# Antibody swaps against a C2H2-type domain-containing protein

Target, a C2H2-type domain-containing protein: MKKVFCNLFGHHFSISKKVTQHIKEYKCIHCGKQVTTDVNGNLSTLTSELKDINATLEDIYQRRHRAEQQVA

Starting antibody Fv, numbered sequentially along each chain: VH: QVQLVQSGAEVKKPGASVKVSCKASGYTSIYYFAHWVRQAPGQGLEWMGETLFFNPMITYNEKFKGKATMTRDTSTSTAYMELSSLRSEDTAVYYCTIEDLKIGTLLYWGQGTLVTVSS VL: DIVMTQTPLSLSVTPGQPASISCRSSQSLSEEDDANGAEWYLQKPGQSPKLLIYKTSNRASGVPDRFSGSGSGTDFTLKISRVEAEDVGVYYCFQSNYYPMTFGQGTKLEIK

Predicted starting complex, target first:
């Protein structure tokens, strides 16, 4: 039912995770569809492979910016 | 089968600019960092900065901020580094290298580009 | 900035003998937390650097098993169990844990 609503009226995405400063994951507040930032800055489906890649990027990003995080 | 092919050697005068290219082929993932490393004649290796190929996230070594500008062109799988206001101290071999995200290290290296700055 | 200090800076080895290169970081590289540690590169004469060891002790693909890495915290070691003529070049340790990423000064290995 919620998927039919989104097919008719579009998705309303909200941020579910900040992977890096520029890469985010999103979830539709109505149907739960998950998407992430692609190479062009657009949104594409958050596959299980992309989820693993994003987790790796998040870990690398956090480690390398540890000093900046401490300031915040 | 990954190959990083860099643009050819350059001879420049002080005050000029140079743009070095690094074309990647055979690497099927779009989720990698491209790094730039310099080596002055007879000297060691020095990390200059990185760019994430997936999006325009760039981190510079502060030593090279304002000197180097890193960009990428996803349609041609090419990373670029421009050096501005060249001085004789900028004479070096400039390497591009790709960080494999899974192992987190500089796995693939270009052949290097010699930039010579002389009056 | 994290300083990576290599010793020795120059090493002359008889073929078939072992060699050992030390690298000390000015800060802990957090290996216990996320297993990243130190990396080692070999630059043979006239060539680009090539990865030998990553995450302190893992050999890169195609690297002979006579190369081994070890260490933790601030102290890291590259060992060559039996040096061969093809091993000549400059060895660099490297850390990519924190910005700016930094190399050691290099250790030149020669055959005597």
């Amino acid at each position: 039912m919620k998927k039919v609503f989104c097919n008719l009226f579009g998705h309303h995405f909200s941020i579910s995770k900040k992977v890096t400063q520029h890469i985010k994951e999103y979830k539709c507040i109505h149907c739960g569809k998950q998407v992430t930032t692609d190479v062009n800055g657009n949104l594409s489906t958050l596959t299980s492979e992309l989820k693993d890649i994003n987790a790796t990027l998040e870990d690398i990003y956090q480690r390398r910016h540890r000093a900046e995080q401490q300031v915040a | 089968q990954v190959q990083l092919v860099q643009s050819g050697a350059e001879v420049k005068k002080p005050g000029a600019s140079v743009k070095v290219s690094c074309k990647a082929s055979g690497y099927t993932s779009i989720y990698y960092f491209a790094h730039w490393v310099r080596q002055a004649p007879g000297q060691g290796l020095e990390w200059m900065g990185e760019t994430l190929f997936f999006n325009p996230m760039i981190t510079y070594n502060e030593k090279f901020k304002g000197k180097a500008t890193m960009t990428r062109d996803t349609s041609t799988s090419t990373a670029y580094m421009e050096l501005s206001s060249l001085r004789s101290e900028d004479t070096a071999v400039y390497y591009c290298t790709i960080e494999d995200l899974k192992i987190g290290t500089l796995l693939y290296w270009g052949q290097g580009t010699l930039v010579t700055v002389s009056s | 900035d994290i300083v990576m200090t290599q010793t020795p800076l120059s090493l002359s080895v008889t073929p078939g003998q072992p060699a050992s290169i030390s690298c000390r970081s000015s800060q802990s590289l957090s290996e216990e937390d996320d297993a990243n540690g130190a990396e080692w590169y070999l630059q043979k004469p006239g060539q680009s650097p090539k990865l030998l060891i990553y995450k302190t002790s893992n050999r890169a693909s195609g690297v002979p098993d006579r190369f081994s890495g070890s260490g933790s915290g601030t102290d890291f070691t590259l060992k060559i169990s039996r040096v061969e003529a093809e091993d000549v070049g400059v060895y660099y340790c490297f850390q990519s844990n924190y910005y700016p990423m930094t190399f050691g000064q290099g250790t030149k290995l020669e055959i005597k």

All structures and binding effects here are computed predictions, not measurements.

## Heavy-chain p.Phe54Ser; light-chain p.Asp34Arg, p.Tyr98Lys, p.Met101Gln

The starting design is the first reference. Phe54 (CDR-H2) contacts target Ile23, Asp38 and Val39. Asp34 (CDR-L1) salt-bridges target Arg66; in CDR-L3, Tyr98 grazes the target and Met101 meets its Arg64. Would this variant bind more weakly or more strongly?

Prediction: Probably neither. Arg34 salt-bridges target Asp59 instead, perhaps offsetting contacts lost at the other three positions.

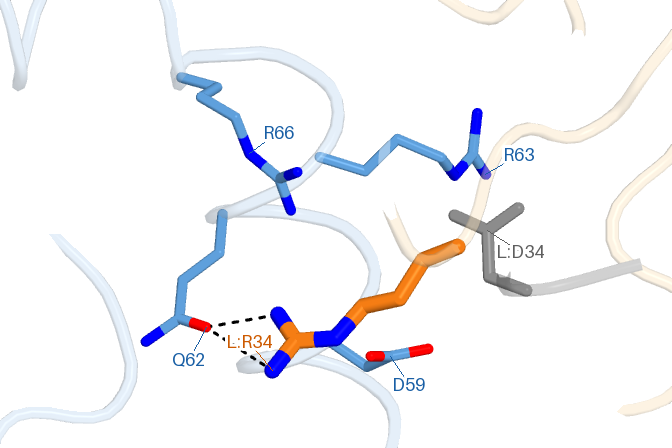
Light-chain p.Asp34Arg (old side chain gray, new orange) with target Asp59, Arg63 and Arg66 (blue). Only one of the repeated predictions is pictured each time, with dashes for its possible hydrogen bonds; the text counts only contacts that most of the models share.

## Heavy-chain p.Phe54Trp, p.Thr59Trp, p.Glu99Asp

Phe54 lies against target Ile23 and Val39, Thr59 makes no lasting contact, and Glu99 (CDR-H3) salt-bridges target Arg64. Should we expect a boost in binding?

Prediction: No, expect a decline. No reliable pose emerges; the tryptophans may crowd the interface, or the shorter aspartate may miss its partner.

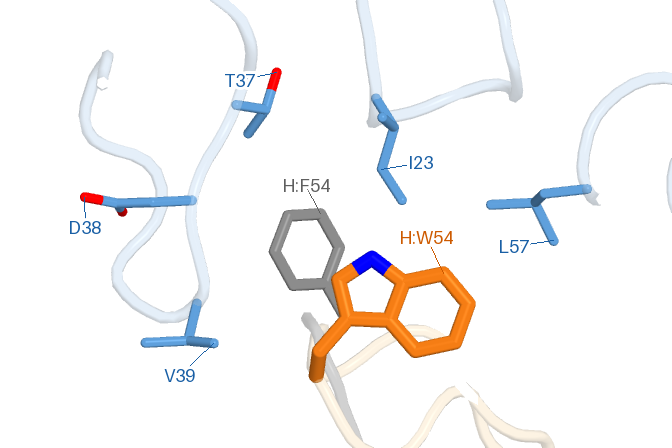
Heavy-chain p.Phe54Trp with target Ile23, Asp38 and Val39.

## Heavy-chain p.Phe33Tyr; light-chain p.Tyr98Glu, p.Tyr99Arg

Phe33 (CDR-H1) covers helical target residues Leu57 and Ile60. Tyr98 is peripheral, while Tyr99 (CDR-L3) rests against target Arg64 and His65. What happens to binding?

Prediction: Decline, and a large one. The pose is uncertain, but Arg99 would put positive charge beside target Arg64.

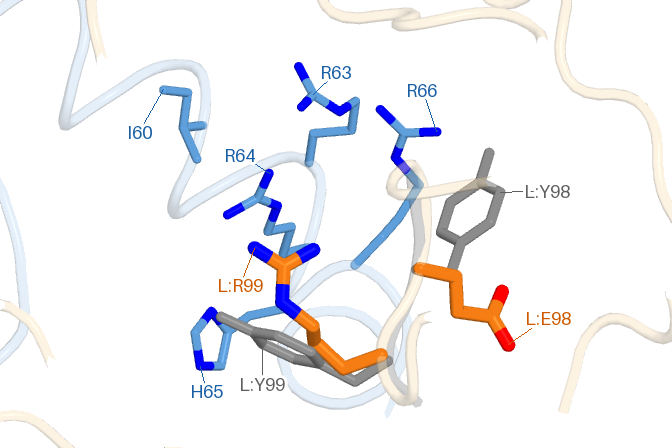
Light-chain p.Tyr99Arg and p.Tyr98Glu, overlaid on the reference pose, with target Arg63 through Arg66.

## Heavy-chain p.Leu52Ile, p.Asn55Lys; light-chain p.Ser30Tyr, p.Tyr99Thr

In CDR-H2, Leu52 touches target Leu57 and Asn55 touches target Ile23. Ser30 has no steady partner; Tyr99 borders target Arg64 and His65. Is this a binding upgrade?

Prediction: No, a severe downgrade, with no dependable pose. Threonine is uncharged, suggesting that losing the Tyr99 ring may itself be costly, though three other swaps accompany it.

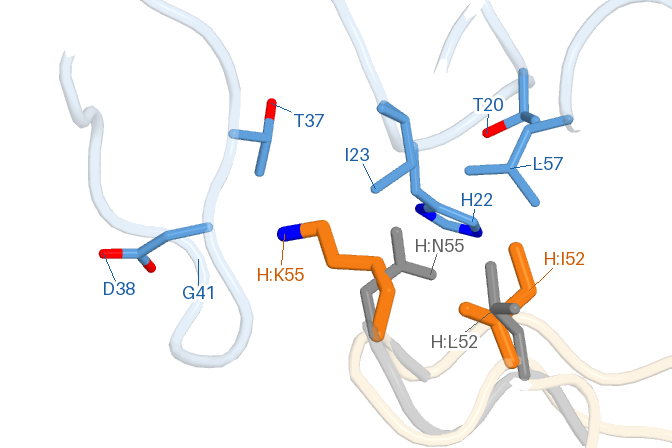
Heavy-chain p.Asn55Lys and p.Leu52Ile with target Ile23 and Leu57.

## Heavy-chain p.Tyr31Asn, p.Met57Phe; light-chain p.Asn36Gly, p.Asn97Tyr

Tyr31 (CDR-H1) covers target Leu50 and Ile53; Met57 (CDR-H2) meets target Thr20, His22 and Tyr61. Asn36 (CDR-L1) contacts target Arg63, which Asn97 (CDR-L3) only brushes. Do these swaps strengthen or weaken the complex?

Prediction: They weaken it. The pose is unresolved, but small, polar Asn31 seems a poor cover for two hydrophobic side chains.

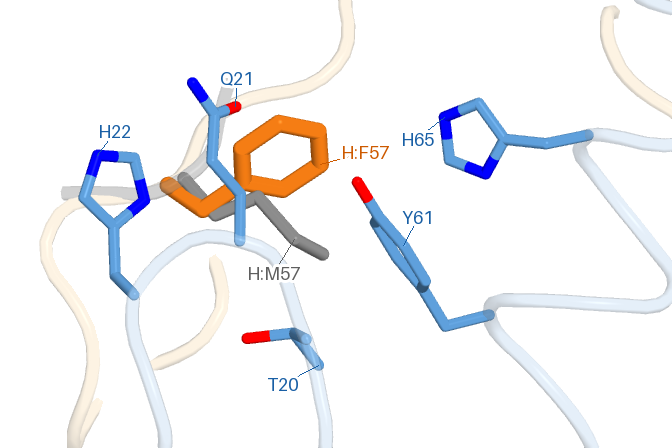
Heavy-chain p.Met57Phe with target Thr20, His22 and Tyr61.

## Light-chain p.Asn36Leu, p.Ser96His

Asn36 leans on target Arg63, and Ser96 (CDR-L3) has a backbone hydrogen bond with target Arg64. Would binding be weaker or stronger?

Prediction: Stronger, most likely. Leu36 keeps its contact, and His96 adds further hydrogen bonding to target Arg64, plausibly outweighing heavy-chain Leu101's lost contact with target Leu57. This variant becomes the reference.

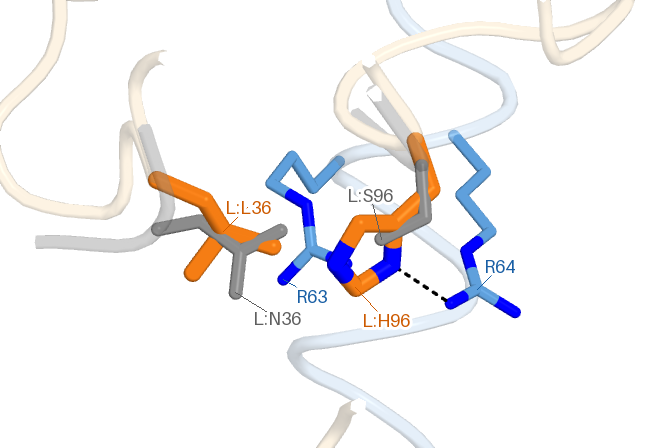
Light-chain p.Ser96His and p.Asn36Leu with target Arg63 and Arg64.

## Heavy-chain p.Ile30Gly, p.Phe33Trp, p.Glu50Asp; light-chain p.Tyr99Arg

Ile30 (CDR-H1) skims target Val39, and Phe33 covers target Leu57 and Ile60. Glu50 (CDR-H2) salt-bridges target Arg64, which Tyr99 holds through packing and a backbone hydrogen bond. Should we expect tighter binding?

Prediction: No, expect a steep decline. No trustworthy pose appears; shortening the acid and adding a positive charge could both unsettle target Arg64.

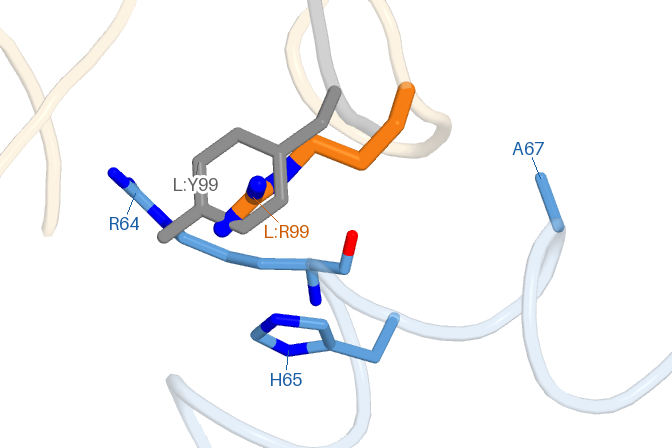
Light-chain p.Tyr99Arg with target Arg64, His65 and Ala67.

## Heavy-chain p.Leu52Gly; light-chain p.Tyr99Val

Leu52 meets target Leu57, while Tyr99 lies along target Arg64 and His65. Which word describes the effect on binding?

Prediction: Decline, a drastic one. The antibody cannot be placed confidently. Both swaps remove packing surface along the target helix, so either could be responsible.

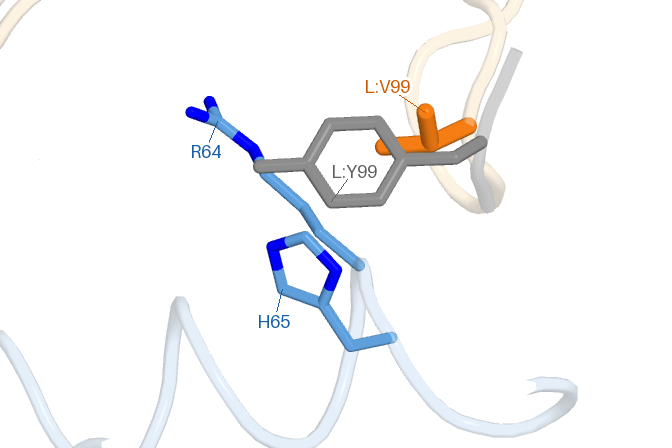
Light-chain p.Tyr99Val with target Arg64 and His65.

## Heavy-chain p.Tyr31Val, p.Met57His

Tyr31 covers target Leu50 and Ile53; Met57 touches target Thr20 and Tyr61. Is this an upgrade for binding?

Prediction: No, a major downgrade, without a settled pose. Valine may be too short to replace the tyrosine, or a rigid ring may fit poorly at position 57.

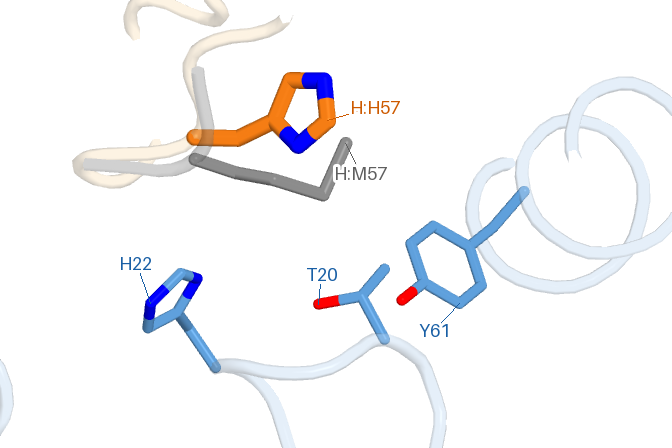
Heavy-chain p.Met57His with target Thr20, His22 and Tyr61.

## Heavy-chain p.Phe54Val; light-chain p.Asn97Leu

Phe54 now rests on target Ile23, and Asn97 grazes target Arg63 and Arg64. Is the complex strengthened or weakened?

Prediction: Weakened. Val54 contacts target Val39 instead, Leu97 stays marginal, and light-chain Glu32 loses target Arg66. With contacts also gained elsewhere, the cause is unclear.

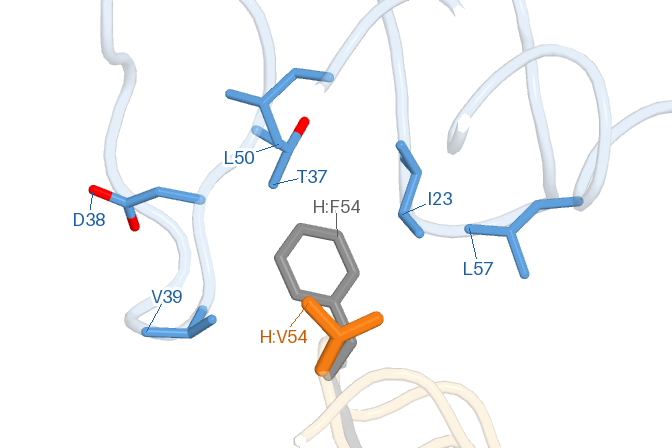
Heavy-chain p.Phe54Val with target Ile23 and Val39.

## Heavy-chain p.Met57Glu; light-chain p.Asp34Gly

Met57 touches target Thr20 and Tyr61; Asp34 contacts target Arg63 and salt-bridges target Arg66. Would this variant bind more weakly or more strongly?

Prediction: Roughly equally. Glu57 hydrogen-bonds to target loop residues Thr20 and His22, while Gly34 gives up the salt bridge. Gain and loss may cancel.

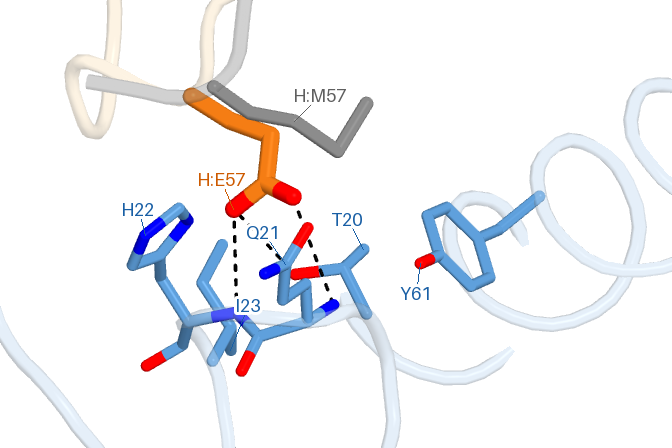
Heavy-chain p.Met57Glu with target Thr20, Gln21 and His22.

## Heavy-chain p.Phe33Glu, p.Leu52Phe; light-chain p.Asp34Ala, p.Tyr99Trp

Phe33 and Leu52 share target Leu57, Asp34 pairs with target Arg66, and Tyr99 flanks target Arg64 and His65. Should we expect a binding boost?

Prediction: No, expect a sharp fall, with no credible pose. Glu33 would press charge against a hydrophobic patch, and the larger residues at 52 and 99 may not fit.

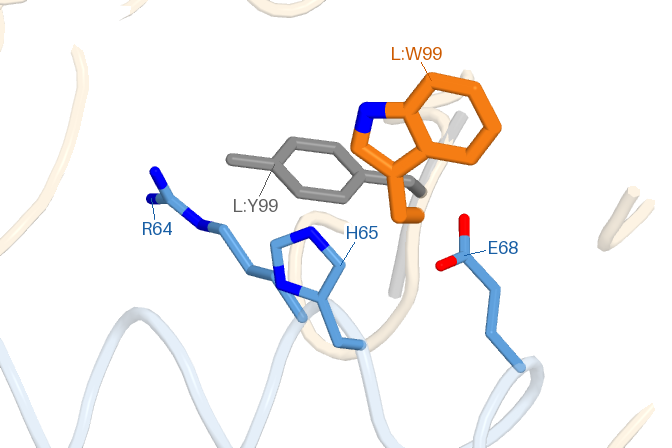
Light-chain p.Tyr99Trp, overlaid on the reference pose, with target Arg64, His65 and Glu68.

## Heavy-chain p.Asn55Ser, p.Met57Glu; light-chain p.Glu32Asp

Asn55 touches target Ile23, and Met57 touches target Thr20 and Tyr61. Glu32 (CDR-L1) lies against target Arg66. How does binding change?

Prediction: Improvement. Ser55 keeps its contact, Glu57 hydrogen-bonds to target Thr20, Gln21 and His22, and Asp32 salt-bridges target Arg66. With light-chain Asp34 retained this time, the polar gains may add up. This variant is the new reference.

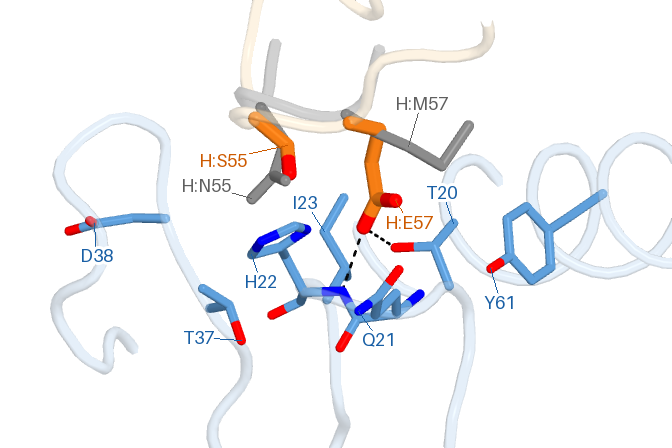
Heavy-chain p.Met57Glu and p.Asn55Ser with target Thr20 through Ile23.

## Heavy-chain p.Phe54Val, p.Asp100Pro, p.Leu101Val; light-chain p.Tyr98Arg

Phe54 contacts target Ile23, Val39 and Leu57. In CDR-H3, Asp100 has no regular partner and Leu101 meets target Leu57. Tyr98 touches target Arg63. Is this a binding upgrade?

Prediction: Yes, and it becomes the reference. Val54 retains only target Val39, Val101 reaches target Thr56 and Leu57, and neither Pro100 nor Arg98 makes steady contact. Proline might stiffen CDR-H3, but the contacts explain little; Val54 also appeared in a losing variant.

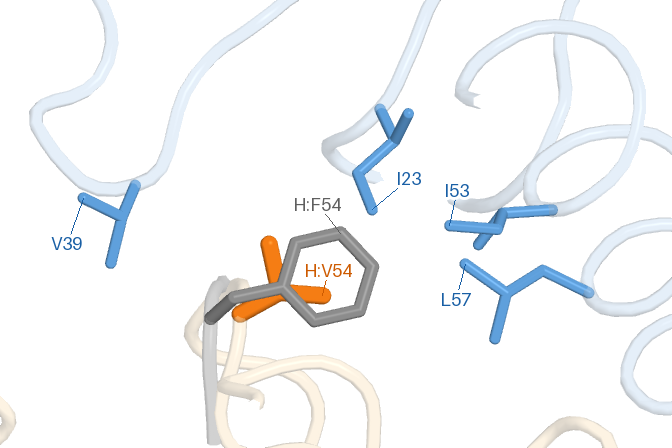
Heavy-chain p.Phe54Val with target Ile23, Val39 and Leu57.

## Heavy-chain p.Phe33Tyr, p.Ile58Thr; light-chain p.Leu36Asn, p.Met101Leu

Phe33 covers target Leu57 and Ile60, while Ile58 lacks a steady contact. Leu36 meets target Arg63, and Met101 meets target Arg64. Do these swaps strengthen or weaken the complex?

Prediction: They strengthen it, giving a new reference. Tyr33 and Leu101 preserve the packing, Thr58 stays unengaged, and the restored Asn36 only brushes its partner. Light-chain His96 gains a backbone hydrogen bond with target Arg63, though no cause is isolated. Tyr33 seems tolerated, pointing to its companion swaps for the earlier decline.

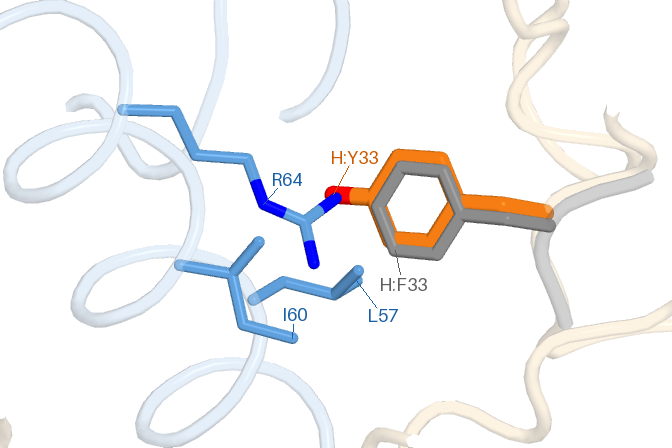
Heavy-chain p.Phe33Tyr with target Leu57, Ile60 and Arg64.

## Heavy-chain p.Ile30Leu, p.Tyr33Phe, p.Leu52Val; light-chain p.Tyr99Ser

Ile30 contacts target Val39, Tyr33 and Leu52 share target Leu57, and Tyr99 holds target Arg64 and His65. Would binding be weaker or stronger?

Prediction: Much weaker, most likely. The swapped heavy-chain positions keep their partners. Ser99 keeps the backbone hydrogen bond but loses target His65, and light-chain Asp34 loses its salt bridge. The missing ring is again a plausible cause.

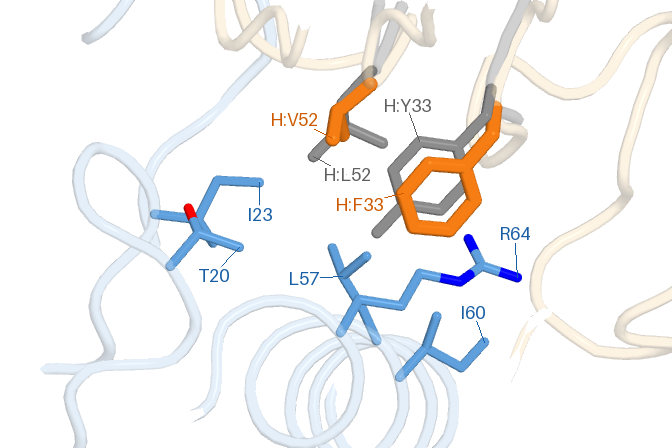
Heavy-chain p.Tyr33Phe and p.Leu52Val with target Leu57 and Ile60.

## Heavy-chain p.Phe53His, p.Ile103His; light-chain p.Gly37Tyr

Phe53 (CDR-H2), Ile103 (CDR-H3) and Gly37 (CDR-L1) all lack steady target contacts. Should we expect a boost in binding?

Prediction: No, expect little change. His53 skims target Val39 and His103 stays unengaged. Tyr37 reaches target Arg63, but light-chain Asp34 loses its bonds to target Arg63 and Arg66, perhaps an even trade. The reference stands.

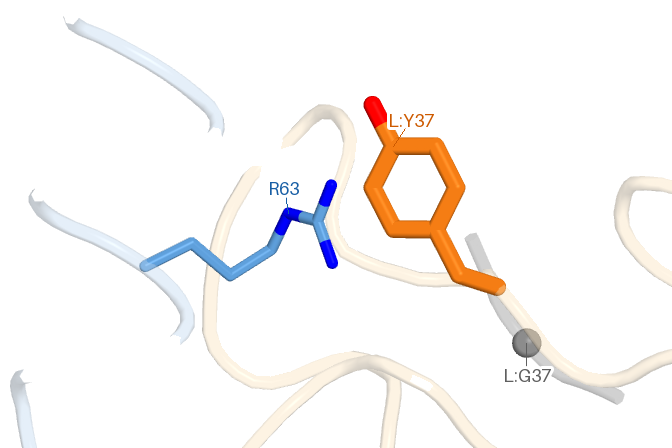
Light-chain p.Gly37Tyr with target Arg63.

## What the target wants

The best design is the last reference, predicted to bind far better than the start: VH: QVQLVQSGAEVKKPGASVKVSCKASGYTSIYYYAHWVRQAPGQGLEWMGETLFVSPETTYNEKFKGKATMTRDTSTSTAYMELSSLRSEDTAVYYCTIEPVKIGTLLYWGQGTLVTVSS VL: DIVMTQTPLSLSVTPGQPASISCRSSQSLSEDDDANGAEWYLQKPGQSPKLLIYKTSNRASGVPDRFSGSGSGTDFTLKISRVEAEDVGVYYCFQHNRYPLTFGQGTKLEIK

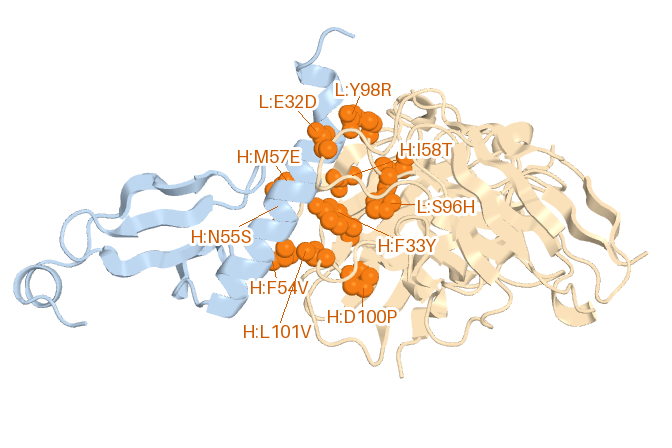
The final complex, with target pale blue, binder pale orange and changed side chains as orange spheres.

The predictions favor surrounding target Arg64 with heavy-chain acids Glu50 and Glu99, hydrogen-bonding light-chain His96, and packing from light-chain Tyr99 and Leu101. Target Arg66 suits the light-chain acids Asp32 and Asp34, although variants lacking Asp34 can break even.

Along the helix's hydrophobic face, target Leu50, Ile53, Leu57 and Ile60, they favor heavy-chain aromatics Tyr31 and Tyr33 with aliphatic Leu52 and Val101. In the target's loops, Val39 takes nonpolar heavy-chain Ile30 and Val54, while Thr20 through His22 suit a hydrogen-bond acceptor, heavy-chain Glu57.

Above all, they favor keeping light-chain Tyr99: every variant replacing it is predicted to bind far worse, though all carry other swaps. With the same caveat, they disfavor replacing heavy-chain Leu52, shrinking heavy-chain Tyr31, shortening the glutamates that hold target Arg64, or placing charge against the hydrophobic face.